A tyrosine stands partway along the IDEAL domain-containing protein of Macrococcus, on a helical surface that mixes greasy and charged side chains. This surface was the target for an antibody Fv, numbered here sequentially along each chain.

Target: MQQLNQNGLEMFIGNLNNLYIELLIEDAMRENQKREYQQLIEESLLNHNEQDFLLYTTALKKLEAI

Starting Fv: VH: EVQLQQSGTVLARPGTSVKMSCKASGYIFTVRYIHWVKQRPGQGLEWIGSINPSNGNTNYKQKFKGKAKLTAVTSASTAYMEVNSLTNEDSAVYYCTRESFLEDFAYWGQGTLVTVSA VL: DIQMTQTTSSLSASLGDRVTIGCRASQDILKFLNWYQQKPDGAVRLLIYYASRLQSGVPSRFSGSGSGTHFSLTISNLEQEDIGTYFCHQYLSDPPTFGSGTKLEIK

Here is the predicted structure of the unmutated complex.
Amino acid sequence: MQQLNQNGLEMFIGNLNNLYIELLIEDAMRENQKREYQQLIEESLLNHNEQDFLLYTTALKKLEAI
Amino acid sequence: EVQLQQSGTVLARPGTSVKMSCKASGYIFTVRYIHWVKQRPGQGLEWIGSINPSNGNTNYKQKFKGKAKLTAVTSASTAYMEVNSLTNEDSAVYYCTRESFLEDFAYWGQGTLVTVSA
Amino acid sequence: DIQMTQTTSSLSASLGDRVTIGCRASQDILKFLNWYQQKPDGAVRLLIYYASRLQSGVPSRFSGSGSGTHFSLTISNLEQEDIGTYFCHQYLSDPPTFGSGTKLEIK
């Protein structure tokens, strides 16, 4: 076959863009949620709260892993 | 739409191995971990392990190290689990599931029933 | 390992009822908790994630609440299709662990 027709190529590219946009939205949500825990980590350091520091650090690591 | 299609029921003898499959569709296979979960009849769910399809890296619950082997073939968008040295304790339904942000285990396969009997 | 406890193993309720299923974690898991429904045929479906967020396509009569160590799933206006077993699941710490399940029956 010489090539995909132009409609087939446009649909394929459109589908890739939709999947990419979904991943971008998810990554933005991840970074926003991580920011909340980063702030909690900073507060735990200022307040010398070791238990909170460990807990929020664990949460941040989990968000990075998923 | 995300779908995970698992291989069919297996009847196996003790001491043999079984390899089951989990074919993924509706997303880019390499961007999310695949997890495996065991459920014995009338019992709860137990996590077995996970695989990163992009590089093949695995993580196992301690009791399944050496018992289960997770692999992935990116060209087929398929994850596999092999369970060796089968005993009656391995008779279970095995699920594959896909990890997602905050929704962890959002998408599940239909399960593969493995029955081990002499 | 973090132990997830569902003290009620089975529950019987009438159509239209409000049902609450509890789940307790052995240590603080913040909001890293999901609720799943397993239908009698074995199909598993995510209902609630991150303690209280409704999964897309799940009826709004399902809701989740709690954080830390105590969590609950509430089903309002119970329907026949809600028959099944409900599991909680923590994913803050490895290994991820599940509650033993609460079987819901319609009387």

All structures and effects on binding were computed rather than measured. Residues without a heavy-chain or light-chain label belong to the target.

Trial 1 made heavy-chain F101I + light-chain D28N. The phenylalanine had rested against E26, M29, R30, L63 and I66, the aspartate against L55. Introducing the pair decreased predicted affinity. Asparagine kept L55, but isoleucine reached only R30 and I66, suggesting that it could not cover the ring's footprint.

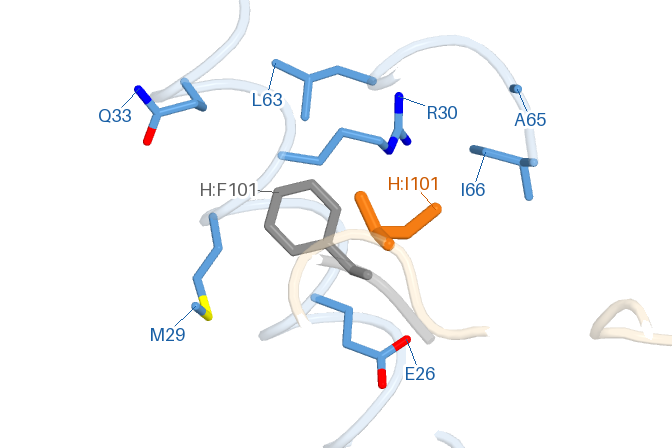
Heavy-chain F101I near target M29, R30 and I66, with the old side chain gray, the new one orange and target residues blue. Each close-up shows one of several predicted models, with close polar atoms joined by dashes; the description keeps to bonds found in a majority of the models.

Trial 2 combined heavy-chain V31I + R32N with light-chain D28V. The original valine had no steady partner, the arginine formed a salt bridge with E26, and the aspartate touched L55. These mutations greatly destabilized the modelled complex. No reliable pose emerged, so the lost charge was only a plausible cause.

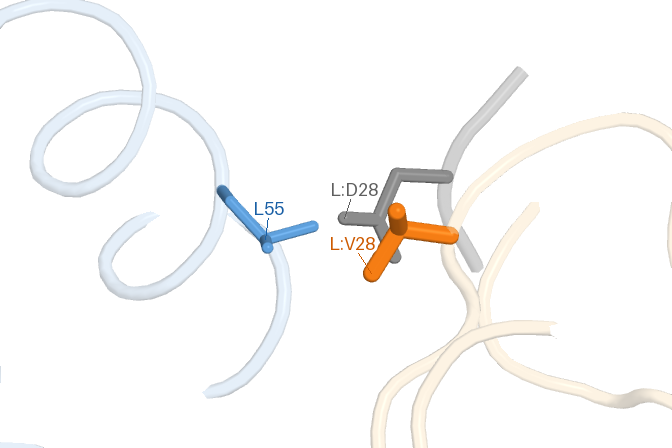
Light-chain D28V beside target L55.

Trial 3 made light-chain Y49H + L92F, replacing a framework tyrosine without steady contact and a leucine lying on T58 and A59. Predicted affinity stood above that of the start, and this became the running best. Histidine grazed M29, while phenylalanine added L55, perhaps burying more nonpolar surface. Elsewhere, heavy-chain V31 gained L19 and heavy-chain R32 paired with E22, as contacts with L63 and I66 were lost. Neither mutation could be credited alone.

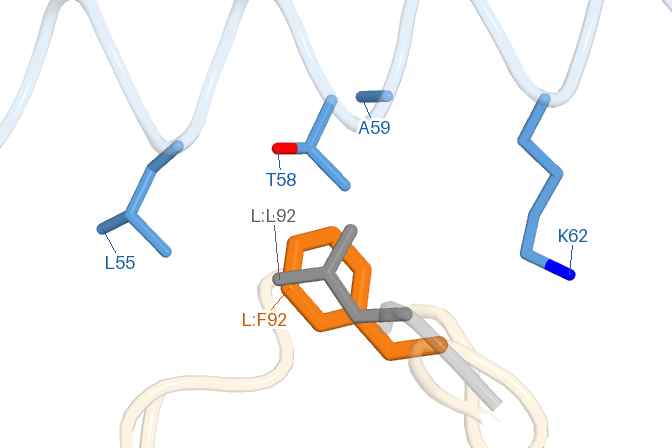
Light-chain L92F near target L55, T58 and A59.

Trial 4 tested heavy-chain Y33E + light-chain Y50R. Only the latter tyrosine had engaged the target, leaning on Q33 and hydrogen-bonding to Y37. The mutations lowered predicted affinity. Arginine kept Q33 and formed a salt bridge with E36, which apparently did not repay the lost hydrogen bond or the cost of a glutamate that found no target partner.

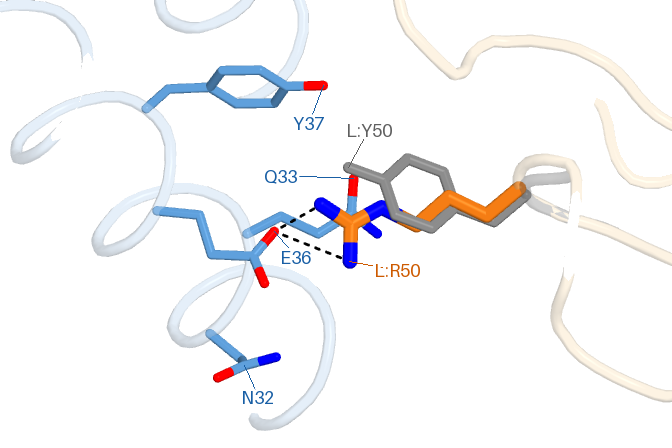
Light-chain Y50R near target Q33, E36 and Y37.

Trial 5, heavy-chain Y27F + R98H, altered residues that brushed N15 and E22, respectively. The outcome was a much less stable modelled complex. Neither replacement held a contact, and heavy-chain R32 lost E22 and approached the like-charged R30. The original residues may have helped position the loops.

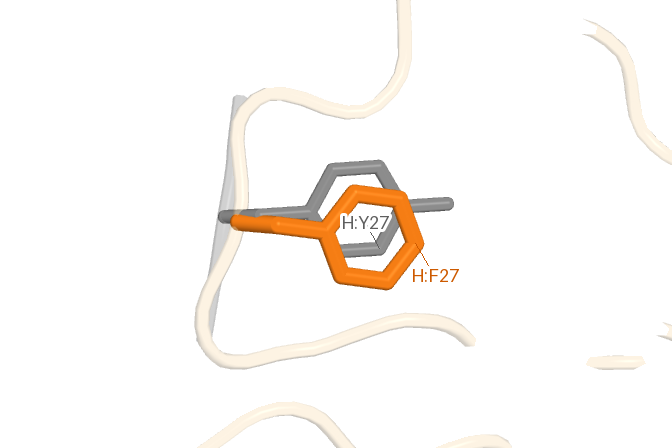
Heavy-chain Y27F, with the old binder laid onto the new pose.

Trial 6 made light-chain Y91F + F92L. The tyrosine had a backbone hydrogen bond with K62, and the phenylalanine covered L55, T58 and A59. Predicted affinity fell far below that of the running best. The backbone bond survived, but leucine missed L55. The tyrosine hydroxyl may also have mattered in a way the contacts did not show.

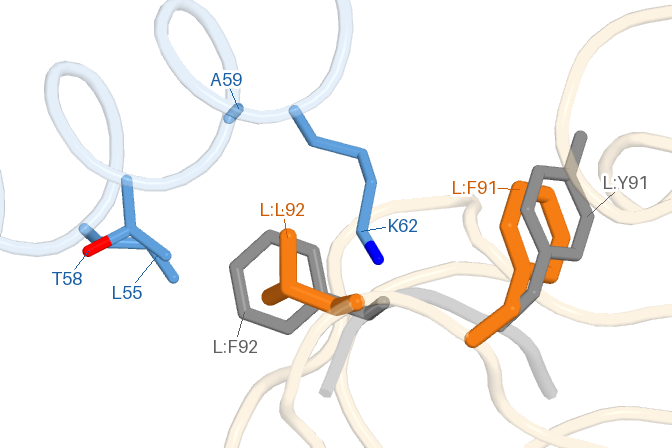
Light-chain Y91F + F92L near target L55, T58, A59 and K62.

Trial 7 paired heavy-chain L102E + light-chain F32V. The leucine had skimmed K62 and L63, while the ring sat among Y37, A59 and K62. Introducing both reduced predicted affinity. Glutamate met I66, valine scarcely reached Y37, and the light-chain CDR3 lost contacts with T58, A59 and K62. Shrinking the ring probably loosened this region, and a charge beside isoleucine may have added a penalty.

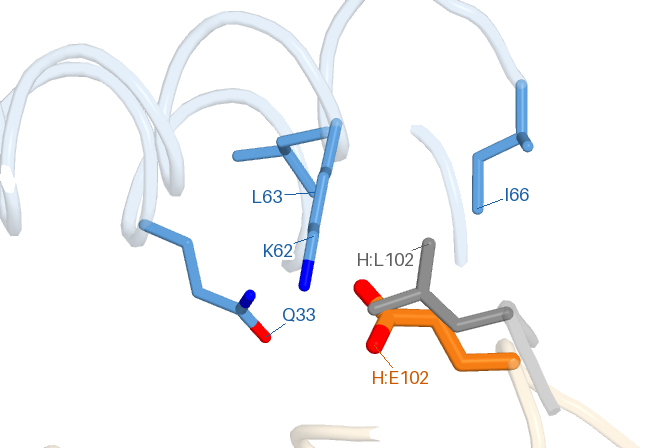
Heavy-chain L102E near target K62, L63 and I66.

Trial 8 made light-chain L30I + Y91N, changing the leucine against Y37, L55 and Y56 and the tyrosine with the backbone bond to K62. The pair strongly destabilized the modelled complex. Both replacements kept those partners, so the contacts left the loss unexplained.

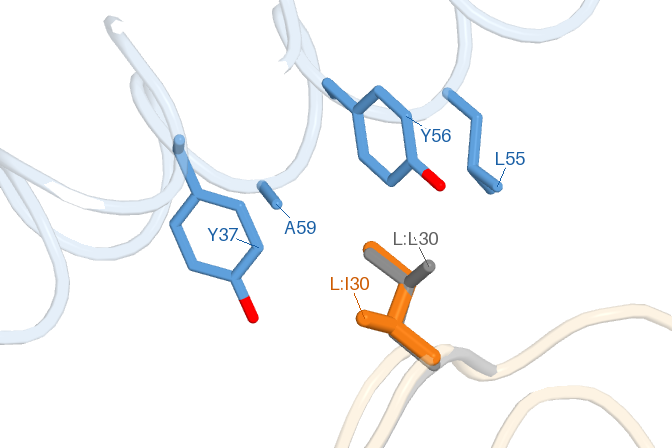
Light-chain L30I near target Y37, L55 and Y56.

Trial 9 tested heavy-chain F101H + light-chain D28H, where phenylalanine had spanned E26, M29 and R30 and aspartate had met L55. Computed affinity lay far below that of the running best. The histidines retained these contacts, the first adding a backbone hydrogen bond with R30, but heavy-chain R32 left E22 for D27, close to R30. A more polar ring may have suited the methionine patch poorly.

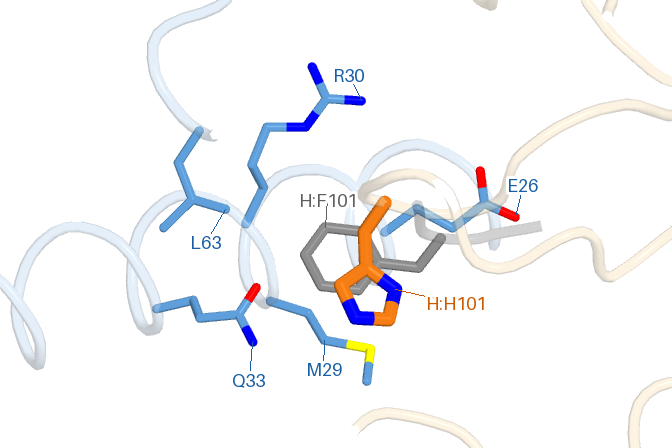
Heavy-chain F101H near target E26, M29 and R30.

Trial 10 combined heavy-chain R98H + F101H, replacing the arginine grazing E22 and the ring on E26, M29 and R30. This sharply decreased predicted affinity. The first histidine had no steady partner and the second only brushed E26. Heavy-chain R32 again lost E22, hinting that the acidic patch depended on the arrangement of both loops.

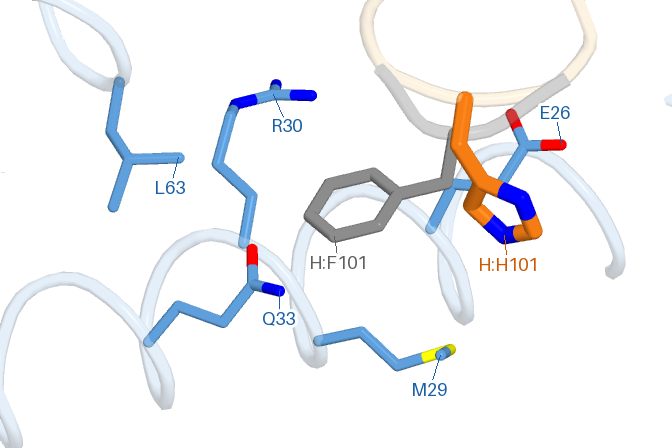
Heavy-chain F101H beside target E26, M29, R30 and Q33.

Trial 11 made heavy-chain Y27S + light-chain Y50N. One tyrosine had lightly touched N15, and the other had engaged Q33 and Y37. The modelled complex was severely destabilized. No dependable pose was found, though losing two large rings could have removed both packing and loop support.

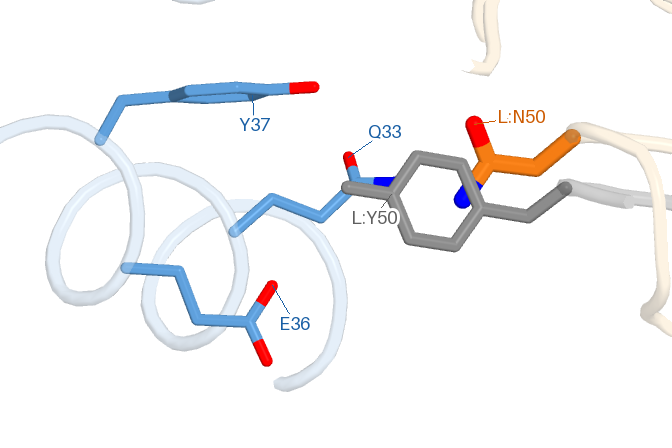
Light-chain Y50N near target Q33, E36 and Y37.

Trial 12 introduced heavy-chain V31S + E103M + D104Q. Only the valine had a steady partner, L19. Predicted affinity rose above that of the running best, and all three mutations were carried forward. Serine kept L19 and the other two remained unengaged, while light-chain K31 gained a salt bridge with E36 and light-chain F92 a backbone hydrogen bond with K62. Removing two negative charges may have eased the approach to an acidic target.

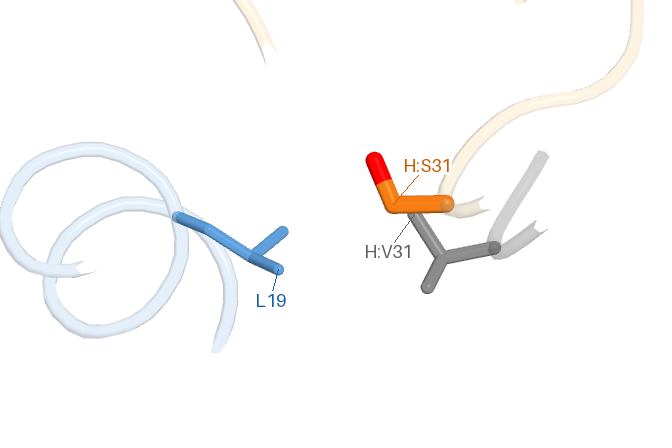
Heavy-chain V31S beside target L19.

Trial 13 made light-chain R53Y + F92L. The arginine had hydrogen-bonded to N32, and the phenylalanine had covered L55, T58 and A59, with a backbone bond to K62. The pair left predicted affinity about unchanged and was not kept. Tyrosine made no steady contact and leucine held only T58 and A59, but new contacts with K62, including a salt bridge from light-chain D94, may have compensated.

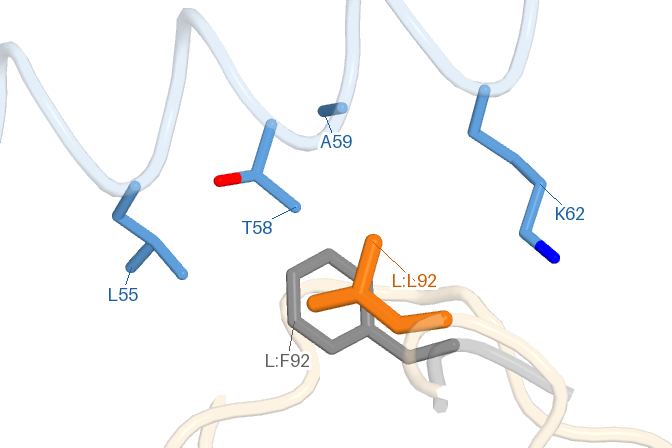
Light-chain F92L near target L55, T58, A59 and K62.

Trial 14 tested light-chain F32W + R53Y, replacing the ring among Y37, A59 and K62 and the arginine bonded to N32. The mutations stabilized the modelled complex, giving a new running best. Tryptophan hydrogen-bonded to Y37 and lay against A59, K62 and L63, while tyrosine again found no steady partner. K62 lost its backbone bond with light-chain Y91 but gained packing from light-chain F92. The indole, offering both a broad face and a hydrogen-bond donor, was the likelier contributor, although it was never tested alone.

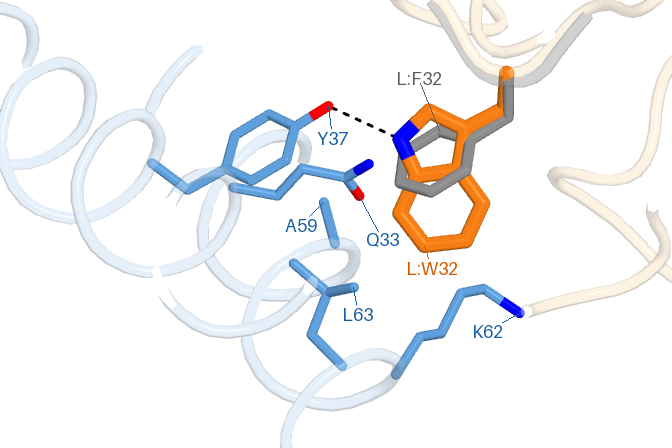
Light-chain F32W near target Y37, A59, K62 and L63.

Trial 15 combined heavy-chain Y27H + F101V with light-chain L30F. The tyrosine had grazed N15, the phenylalanine had covered E26, M29, R30 and I66, and the leucine had met Y37, L55 and Y56. Predicted affinity stood far below that of the running best. Without a trustworthy pose, underfilling one patch and crowding another remained conjecture.

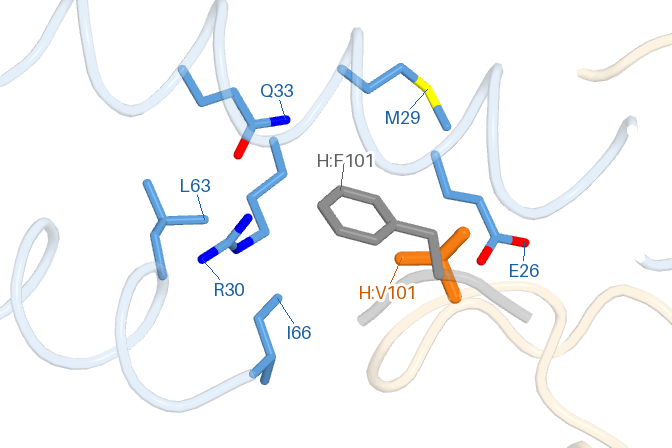
Heavy-chain F101V, laid onto the earlier design's pose, near target E26, M29, R30 and I66.

The overall best came from trial 14 and was predicted to bind far better than the start, with a confidently modelled interface. It carried heavy-chain V31S + E103M + D104Q and light-chain F32W + Y49H + R53Y + L92F.

Final Fv: VH: EVQLQQSGTVLARPGTSVKMSCKASGYIFTSRYIHWVKQRPGQGLEWIGSINPSNGNTNYKQKFKGKAKLTAVTSASTAYMEVNSLTNEDSAVYYCTRESFLMQFAYWGQGTLVTVSA VL: DIQMTQTTSSLSASLGDRVTIGCRASQDILKWLNWYQQKPDGAVRLLIHYASYLQSGVPSRFSGSGSGTHFSLTISNLEQEDIGTYFCHQYFSDPPTFGSGTKLEIK

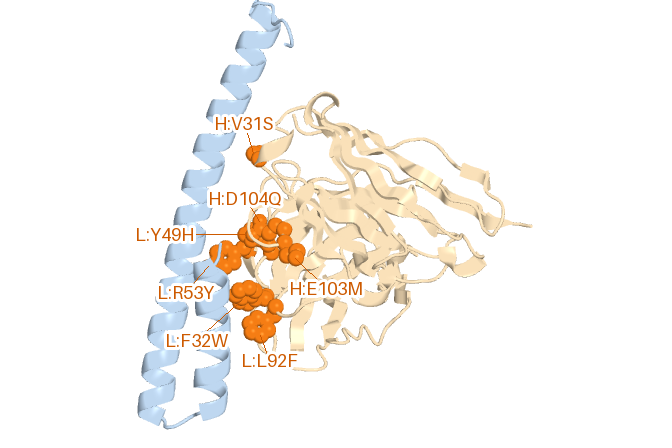
The final complex, with the target pale blue, the binder pale orange and side chains that differ from the start as orange spheres.

The predictions favored aromatic and nonpolar packing edged by complementary charge. Around Y37, that meant hydrogen-bonding rings at light-chain W32 and Y50, with light-chain L30 reaching L55 and Y56. Light-chain F92 covered L55, T58, A59 and K62, although leucine was tolerated there in one combination. Heavy-chain F101 supplied a nonpolar ring over M29, heavy-chain I28 and L102 met L19 and I66, and heavy-chain R32 and R98 supplied positive charge for the E22 and E26 patch. Shedding unengaged acids from the heavy-chain CDR3 also accompanied a gain. Since mutations always came in groups, the cautions were inferences: the predictions disfavored shrinking the contacting rings, removing those heavy-chain arginines, or replacing heavy-chain Y27 or light-chain Y91, however little their side chains appeared to touch.